Nanobody Mutations Against a Dikarya Thioredoxin Domain-Containing Protein

The target is a thioredoxin domain-containing protein from Dikarya, and the binder is a nanobody of 116 residues. Both chains are numbered sequentially from their first residue.

Target sequence: MASASQDSNTRSQPAGGELASFKSIPAKETSPVPTVGDIAPSSPKLRLPDGKLTIIAFLRHCGCPFAEKTFRTLADVSEEHHDVHCIAVSHSSEEATDRWLPQVGGTWSTDVIVDEERDLYAKWGLGLSSTWHALSPSVLWSAYKLGTGEGIWNRTTESGSRWQMSGAFAVNRFGTVVWAHVARSADDIPDFQQALKALSGK

Starting nanobody sequence: QVQLVESGGGLVRTGGSLRLSCAASGSSLGGYTFKWYRQAPGLQREWIATIRVRGIVTYASSVEGRFTGSRENEETVYLYLNNLEPEDTAVYYCEVIVGKTGESYWGQGTQVTVSS

A model of the two together, with the target as the first chain:
């Protein structure tokens, strides 16, 4: 494998990345979370409307098993529904995101936006979560079940924060939000079949 | 294995424009992400832009607003260099990353020279 692989051994790994993911980070001023019927935010990194049916998933950090499950599910949607523009947003660094994507099945027809400064998250109303949101006993049990049931285990987090909220939105061709999901806990994974149904109902 | 063909470099006056292209062929498992870099003599290679599988583009702050990346199709991308300045003189490189494996491949580079 990997005739083009870079050696990412222990010397090149961000040894403090996993521990740094637990550090408190500054809160960003957020806009209100868009709700169904609202005009979706537009910004230089993600301009809307773009004339396409769109599903946008704002991920937890790269390394999180719930982010992996979310991404794999989104990638499946993108392969099954070529008329839908599937976009994942990562707040991990460009390099950490690039190393993570092959580990979680590859991008296929999914676009990935790296938003290390978390400006897109804030524009879509996604702020910081509590410790309970990320580490409650039920969340930890869900992570264990995901690992034992689906083979999706925690991976080393090279970059990103465990406290960044996640969520997902569906936006129609005219820029209107037709489905919105803000995670209530770290294990609250978006159901993209609901997003697809909402997009087809318009 | 993936092969890259870069083209579009050349000599241009200050204020001019060029279009660079990068075409990949071979395995496309998981789609292609393209990255553009440049390297002036004596300097470190500088990342310029990333063009994602479905055409979302991100830019380095040094070139944002002047350079535009676009995706023609699954195998071909362009980088439009506008309002060129002598400081933009460099060899421009394309890197392609296979989406499924993360393997990267590099082109030979194309020279861009901006004269006053």
């Amino acid at each position: 494998m990997a005739s083009a692989s870079q050696d990412s051994n222990t010397r090149s790994q961000p040894a403090g990345g996993e521990l740094a993911s637990f550090k408190s980070i500054p809160a960003k001023e957020t806009s209100p979370v868009p709700t169904v019927g609202d005009i979706a935010p537009s910004s230089p990194k993600l301009r809307l409307p773009d004339g396409k049916l769109t599903i946008i998933a704002f991920l937890r950090h790269c390394g999180c098993p719930f982010a992996e499950k979310t991404f794999r599910t989104l990638a499946d949607v993108s392969e099954e529904h070529h008329d839908v523009h599937c976009i994942a947003v990562s707040h991990s660094s460009e390099e950490a995101t690039d190393r993570w994507l092959p580990q979680v099945g590859g991008t296929w027809s999914t676009d990935v936006i790296v938003d290390e400064e978390r400006d897109l998250y804030a524009k879509w109303g996604l702020g910081l979560s509590s410790t309970w949101h990320a580490l409650s006993p039920s969340v930890l049990w869900s992570a264990y079940k995901l690992g034992t049931g689906e083979g999706i285990w925690n991976r080393t987090t090279e970059s990103g924060s465990r406290w960044q909220m996640s969520g997902a939105f569906a936006v129609n061709r005219f820029g209107t939000v037709v489905w919105a999901h803000v995670a209530r806990s770290a294990d609250d994974i978006p159901d993209f079949q609901q997003a697809l149904k909402a997009l087809s109902g318009k | 294995q993936v092969q890259l063909v870069e083209s579009g470099g050349g000599l241009v006056r200050t204020g001019g424009s060029l279009r660079l292209s990068c075409a990949a062929s071979g395995s496309s498992l998981g789609g292609y992400t393209f990255k553009w870099y440049r390297q002036a003599p004596g300097l470190q290679r500088e990342w310029i832009a990333t063009i994602r599988v479905r055409g979302i583009v991100t830019y380095a702050s040094s070139v944002e607003g002047r350079f535009t990346g676009s995706r023609e199709n699954e195998e071909t991308v362009y980088l439009y260099l506008n309002n060129l300045e002598p400081e933009d003189t460099a060899v421009y490189y394309c890197e392609v990353i296979v989406g499924k494996t993360g393997e990267s491949y590099w082109g030979q580079g194309t020279q861009v020279t901006v004269s006053s």

Every structure and every binding outcome described here is computed, and none has been measured in the laboratory.

The first candidate carries L29A/R54Y, one mutation in CDR1 and one in CDR2. Its predicted binding is far weaker than that of the starting design, which stays the best design so far. In that design, the binder's L29 packs against the target's W108. The binder's R54 packs on the target's H85, S109 and D111, its side chain hydrogen-bonds to the backbone of S109, and its own backbone hydrogen-bonds to D111. With both residues changed, the model finds no placement it trusts. Tyrosine lacks arginine's positive charge, which may matter beside D111, but the two mutations can't be separated.

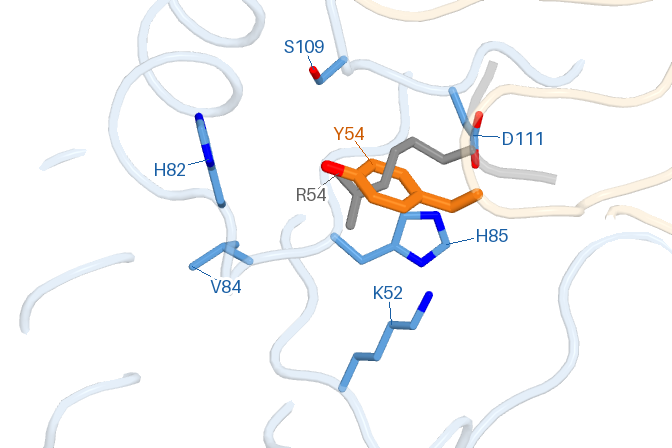
Close-up of R54Y near the target's H85, S109 and D111, with the old side chain in gray, the new one in orange and the target's residues in blue. These views use one predicted model apiece and draw its polar contacts as dashes; the text follows the consensus of the predictions, so the two can differ.

The next candidate combines T50L in CDR2 with G99E in CDR3. Predicted binding is far weaker, and the starting design is kept. Binder T50 makes a side-chain hydrogen bond to the target's E94, while G99 lies in light contact with P102, G106 and T107. No reliable pose comes out for the double mutant. Leucine cannot hydrogen-bond through its side chain, so the link to E94 would be lost, though how much each mutation contributes is unknown.

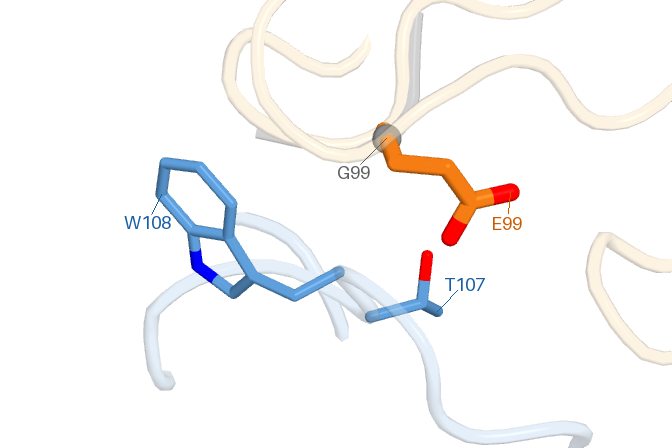
Close-up of G99E beside the target's T107 and W108, with the variant laid onto the earlier design's pose.

R54F/G102Y changes CDR2 and CDR3 together. Predicted binding is far weaker, so neither mutation is carried forward. R54 has the contacts already described with H85, S109 and D111, and binder G102 only grazes the target's P102. The model can't place this candidate with confidence either. Phenylalanine offers neither charge nor side-chain hydrogen bonding, a likely handicap where arginine had used both, but the large new side chain at 102 could also be to blame.

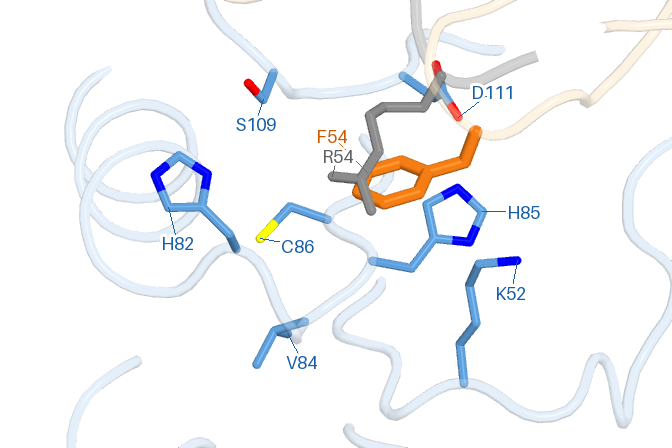
Close-up of R54F near the target's H82, V84, H85, S109 and D111.

K100Y, in CDR3, is tested alone. Predicted binding is weaker, and the starting design remains the best so far. The lysine packs on the target's W108 and its side chain hydrogen-bonds to the backbone of G105. Tyrosine is aromatic and might look like a natural partner for a tryptophan, yet the modelled pose becomes uncertain. The likely cost is the loss of lysine's long, flexible, charged side chain.

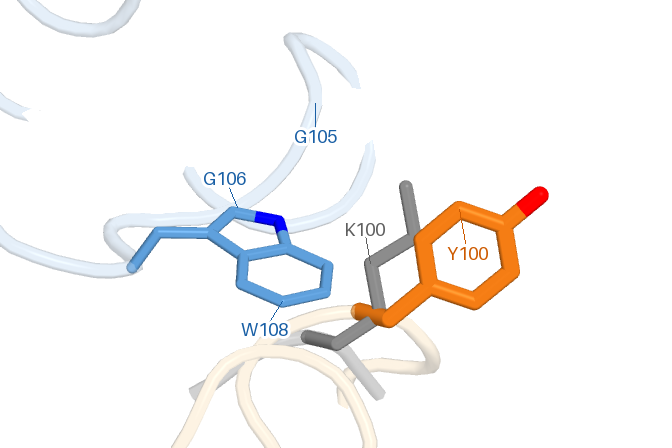
Close-up of K100Y beside the target's G105, G106 and W108.

R52Q/I56L places two mutations in CDR2. Predicted binding is stronger, and both are carried forward in the new best design so far. R52 had formed salt bridges with the target's E94 and D98, and these disappear. Q52 keeps the side-chain hydrogen bond to the backbone of V112, still packs on V112, and now touches D111 as well. L56 packs on D111 and I113 and adds a backbone hydrogen bond to D111, though it gives up the contacts I56 had with H85 and I87. Nearby, the side chain of R54 gains hydrogen bonds to the backbone of H82 and V84. Binder K35 still pairs with E94 and D98, which may make the charge at 52 dispensable. The gain belongs to the pair, since neither mutation is tested alone.

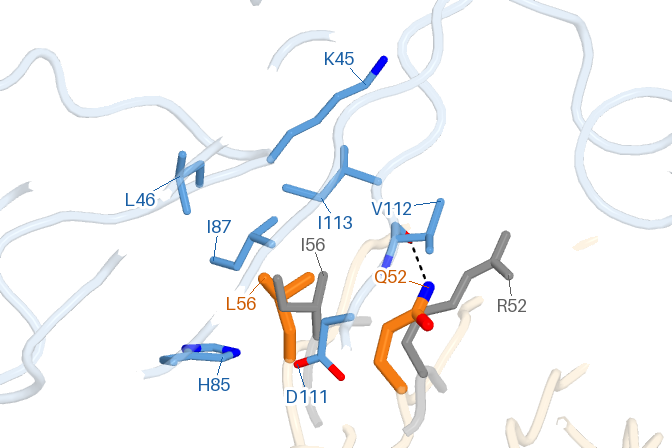
Close-up of R52Q and I56L near the target's H85, I87, D111, V112 and I113.

L29F/V53P joins a CDR1 mutation to one in CDR2. Predicted binding is weaker, and the best design so far is unchanged. Position 29 has only slight contact with W108 before and after, so the larger aromatic ring gains nothing visible. V53 packs on S109 and hydrogen-bonds through its backbone to D111; P53 keeps the packing but loses the hydrogen bond. Proline's ring closes onto its own backbone and limits its hydrogen bonding, which probably explains that loss. A salt bridge between the binder's E64 and the target's R47 also goes.

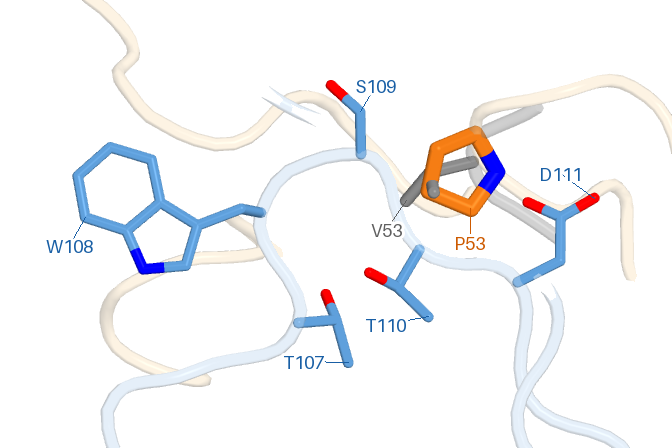
Close-up of V53P near the target's W108, S109 and D111.

K35R/L56N alters CDR1 and CDR2. Predicted binding is far weaker, and both mutations are dropped. K35 forms salt bridges with the target's E94 and D98, and L56 packs on D111 and I113 while its backbone hydrogen-bonds to D111. The candidate has no dependable pose. Arginine preserves the positive charge, so the more suspect change is perhaps the polar asparagine facing I113, but the pairing leaves this open.

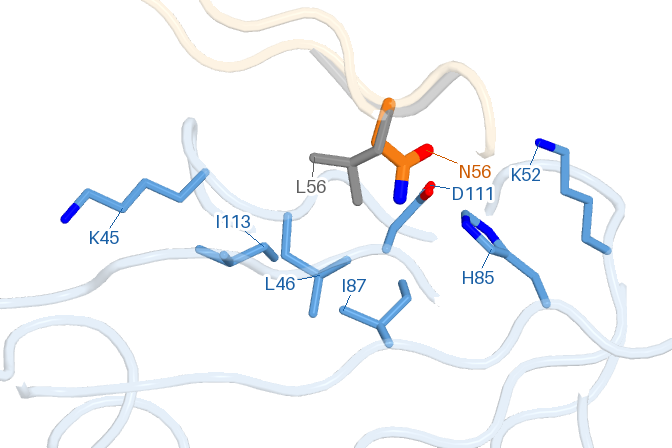
Close-up of L56N near the target's H85, I87, D111 and I113, with the variant laid onto the earlier design's pose.

R54P/G99N touches CDR2 and CDR3. Predicted binding is far weaker, and the best design so far stands. By now the side chain of R54 hydrogen-bonds to the backbone of H82, V84 and S109, in addition to its packing and its backbone bond to D111. G99 shares a backbone-to-backbone hydrogen bond with T107. The model gives no trustworthy arrangement for the mutant. Proline's short, nonpolar side chain cannot replace arginine's hydrogen bonds, which is probably part of the problem, with G99N as a possible second cause.

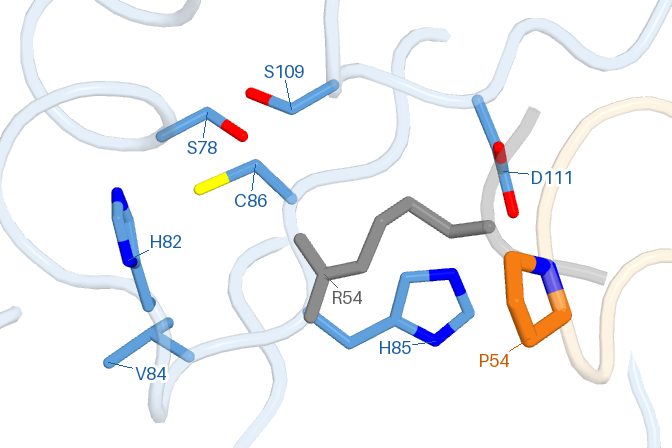
Close-up of R54P near the target's H82, V84, H85, S109 and D111, with the variant laid onto the earlier design's pose.

T33S/R54T pairs a small change in CDR1 with a larger one in CDR2. Predicted binding is far weaker, and neither mutation is kept. T33 only brushes the target's T107, whereas R54 holds the network just described. The computed pose is again unreliable. Threonine is polar but short and uncharged, so it probably cannot reach what arginine reaches; serine at 33 is a milder change, though it is not tested separately.

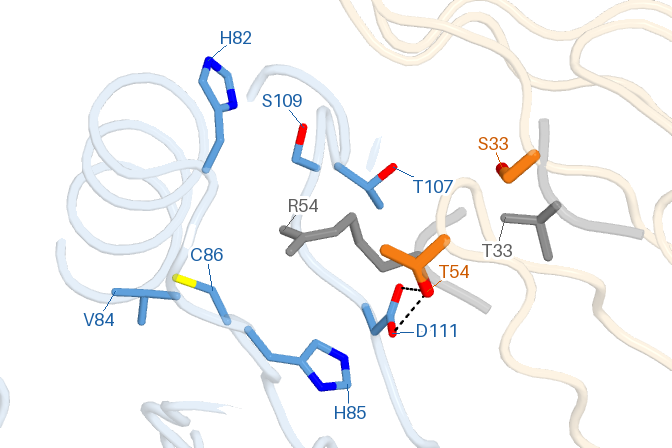
Close-up of T33S and R54T near the target's H82, V84, T107, S109 and D111.

V53P now appears by itself in CDR2. Predicted binding is weaker, and V53 is retained. The valine's packing on S109 and its backbone hydrogen bond to D111 give way to light contacts with T107, W108, S109, T110 and D111. Because proline alone lowers the prediction, L29F is not needed to account for the earlier decline. The restricted backbone of proline is again the likely reason.

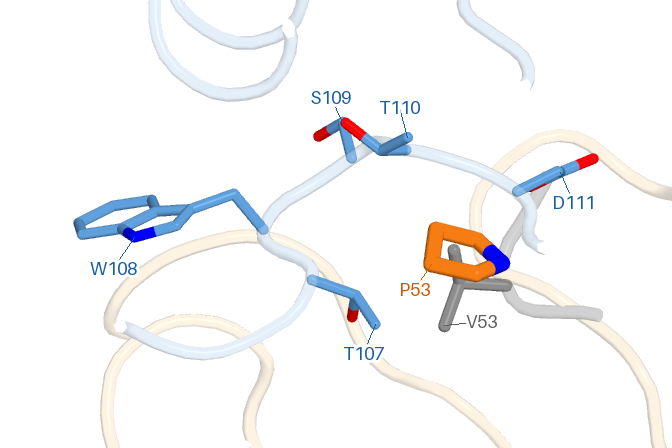
Close-up of V53P near the target's T107, W108, S109, T110 and D111.

V53T/G99D follows, with mutations in CDR2 and CDR3. Predicted binding is far weaker, and the best design so far does not change. V53 supplies its packing and backbone bond, and G99 its backbone bond to T107. No firm pose is found for the pair. Aspartate brings a side chain and a negative charge to a spot where glycine had neither, which may be disruptive, but threonine at 53 could contribute too.

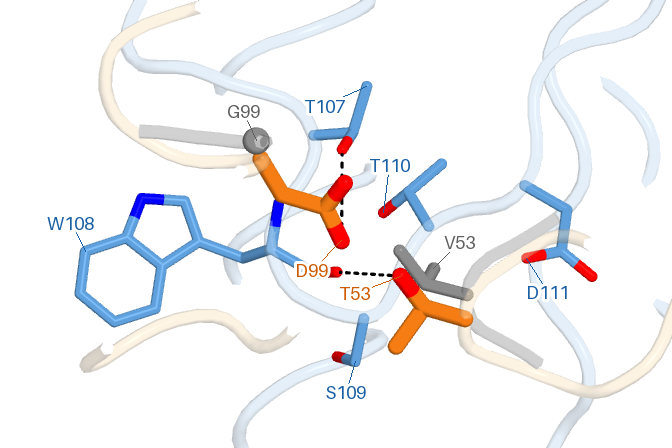
Close-up of V53T and G99D near the target's T107, W108, S109 and D111.

R54I/G55D changes two neighbors in CDR2. Predicted binding is far weaker, and both mutations are discarded. R54 is the residue with the wide hydrogen-bonding network, and G55 sits in slight contact with D111. The model loses confidence in the complex. Aspartate at 55 would put a negative charge near the target's negative D111, a plausible source of repulsion, while isoleucine removes arginine's polar contacts; the contributions can't be divided.

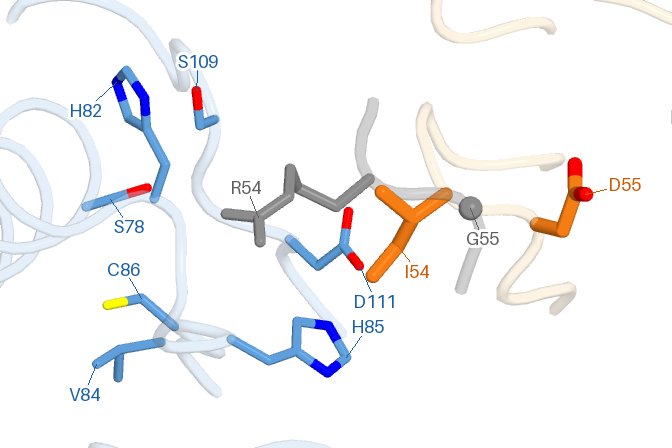
Close-up of R54I and G55D near the target's H82, V84, H85, S109 and D111.

T101G is a single mutation in CDR3. Predicted binding is stronger, and G101 is carried forward. T101 has only slight contact with P102, while G101 forms a backbone-to-backbone hydrogen bond with the target's G105. The whole pose shifts, and G99 gains a similar bond with W108. The side chain of R54 loses its bond to the backbone of S109, and the salt bridge from E64 to R47 vanishes, yet the prediction still improves. Glycine, having no side chain, probably lets the loop's backbone come closer to the target.

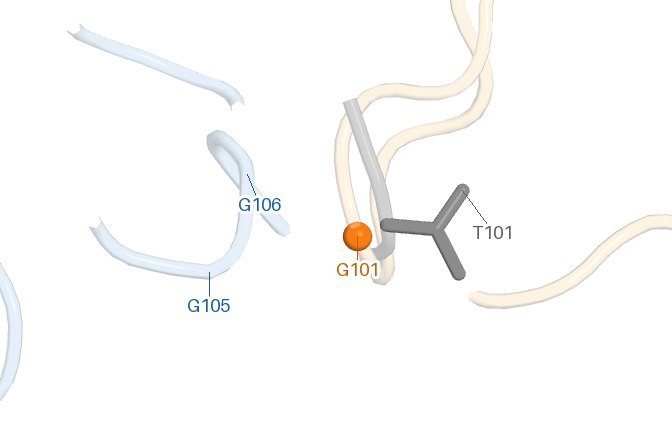
Close-up of T101G beside the target's G105 and G106, with the old binder laid onto the new pose.

V53P/T58Q alters two CDR2 positions in this shifted design. Predicted binding is stronger, and both mutations are kept. V53 packs on S109 and T110 and hydrogen-bonds to D111 through its backbone. P53 gives up that bond but packs on S109, T110 and D111, and the backbone of G55 now bonds to D111. T58 had no steady contact; the side chain of Q58 hydrogen-bonds to the backbone of V112, presumably helped by its greater length. Proline had lowered the prediction in the earlier pose, so the new pose, Q58 or both may make the difference.

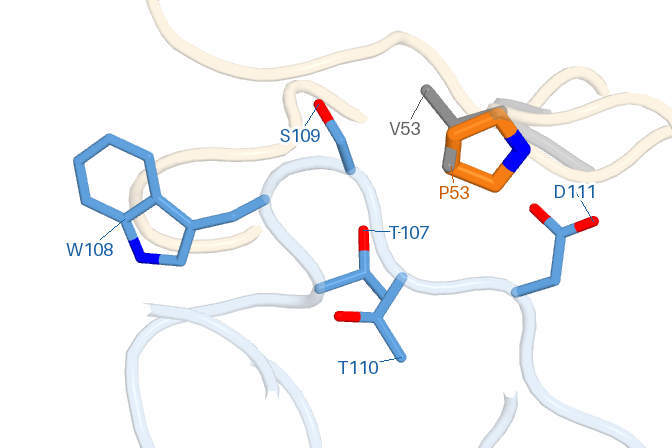
Close-up of V53P near the target's W108, S109, T110 and D111.

G99L is made alone in CDR3. Predicted binding is far weaker, and G99 stays. The glycine's backbone hydrogen bonds with T107 and W108 are replaced by leucine packing on the same two residues. The binder's W47 also loses its packing on E94, and P53 its packing on S109 and T110. Leucine's bulk probably pushes the loop away from the target.

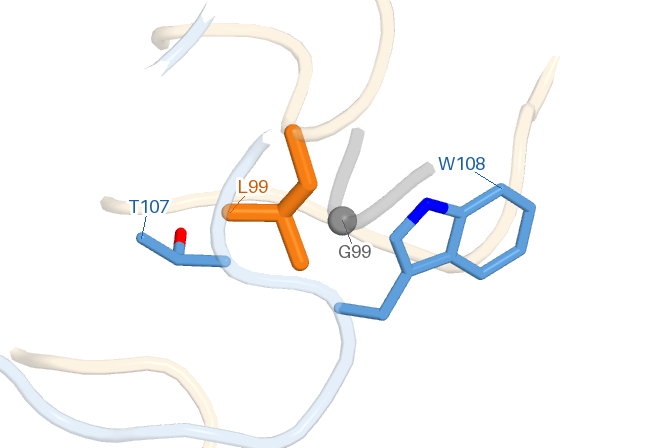
Close-up of G99L beside the target's T107 and W108.

The best design overall therefore carries R52Q, V53P, I56L, T58Q and T101G, and its predicted binding is far stronger than that of the starting design.

Best design sequence: QVQLVESGGGLVRTGGSLRLSCAASGSSLGGYTFKWYRQAPGLQREWIATIQPRGLVQYASSVEGRFTGSRENEETVYLYLNNLEPEDTAVYYCEVIVGKGGESYWGQGTQVTVSS

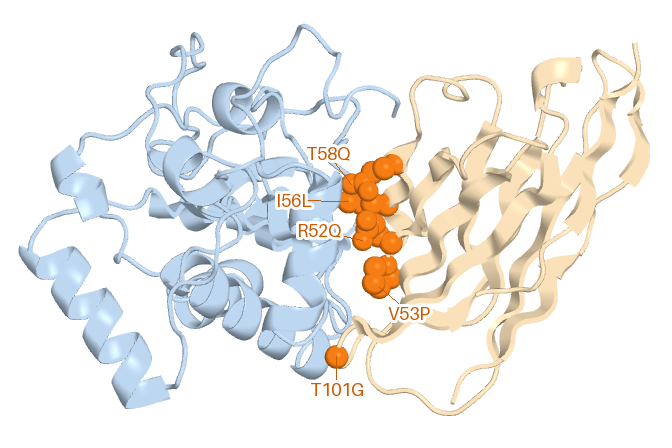
The whole complex, with the target in pale blue, the binder in pale orange and the side chains that differ from the starting design as orange spheres.

What the predictions favor on this target is a CDR2 that follows the strand around D111 to I113 and a CDR3 that meets the loop from G105 to W108 mainly through its backbone. Position 54 wants arginine, long, charged and rich in hydrogen bonds: tyrosine, phenylalanine, proline, threonine and isoleucine all accompany large losses, though always with a second mutation. Position 56 suits a nonpolar side chain, with leucine in the best design and asparagine suspect. Glutamine serves at 52 and 58, where its side chain reaches the backbone of V112. Proline at 53 depends on context, since it is unfavorable in the earlier pose and accepted with G101 and Q58 in place.

In CDR3, glycine is favored at 99 and 101. Leucine alone at 99 is strongly unfavorable, and glutamate, asparagine and aspartate there all occur in failing pairs. Lysine is preferred to tyrosine at 100, against W108. In CDR1, K35 offers a positive charge to D98 and is best left alone, although its replacement by arginine was never isolated. Above all, avoid bulk at 99, be wary of added negative charge near D111, and do not trade away R54.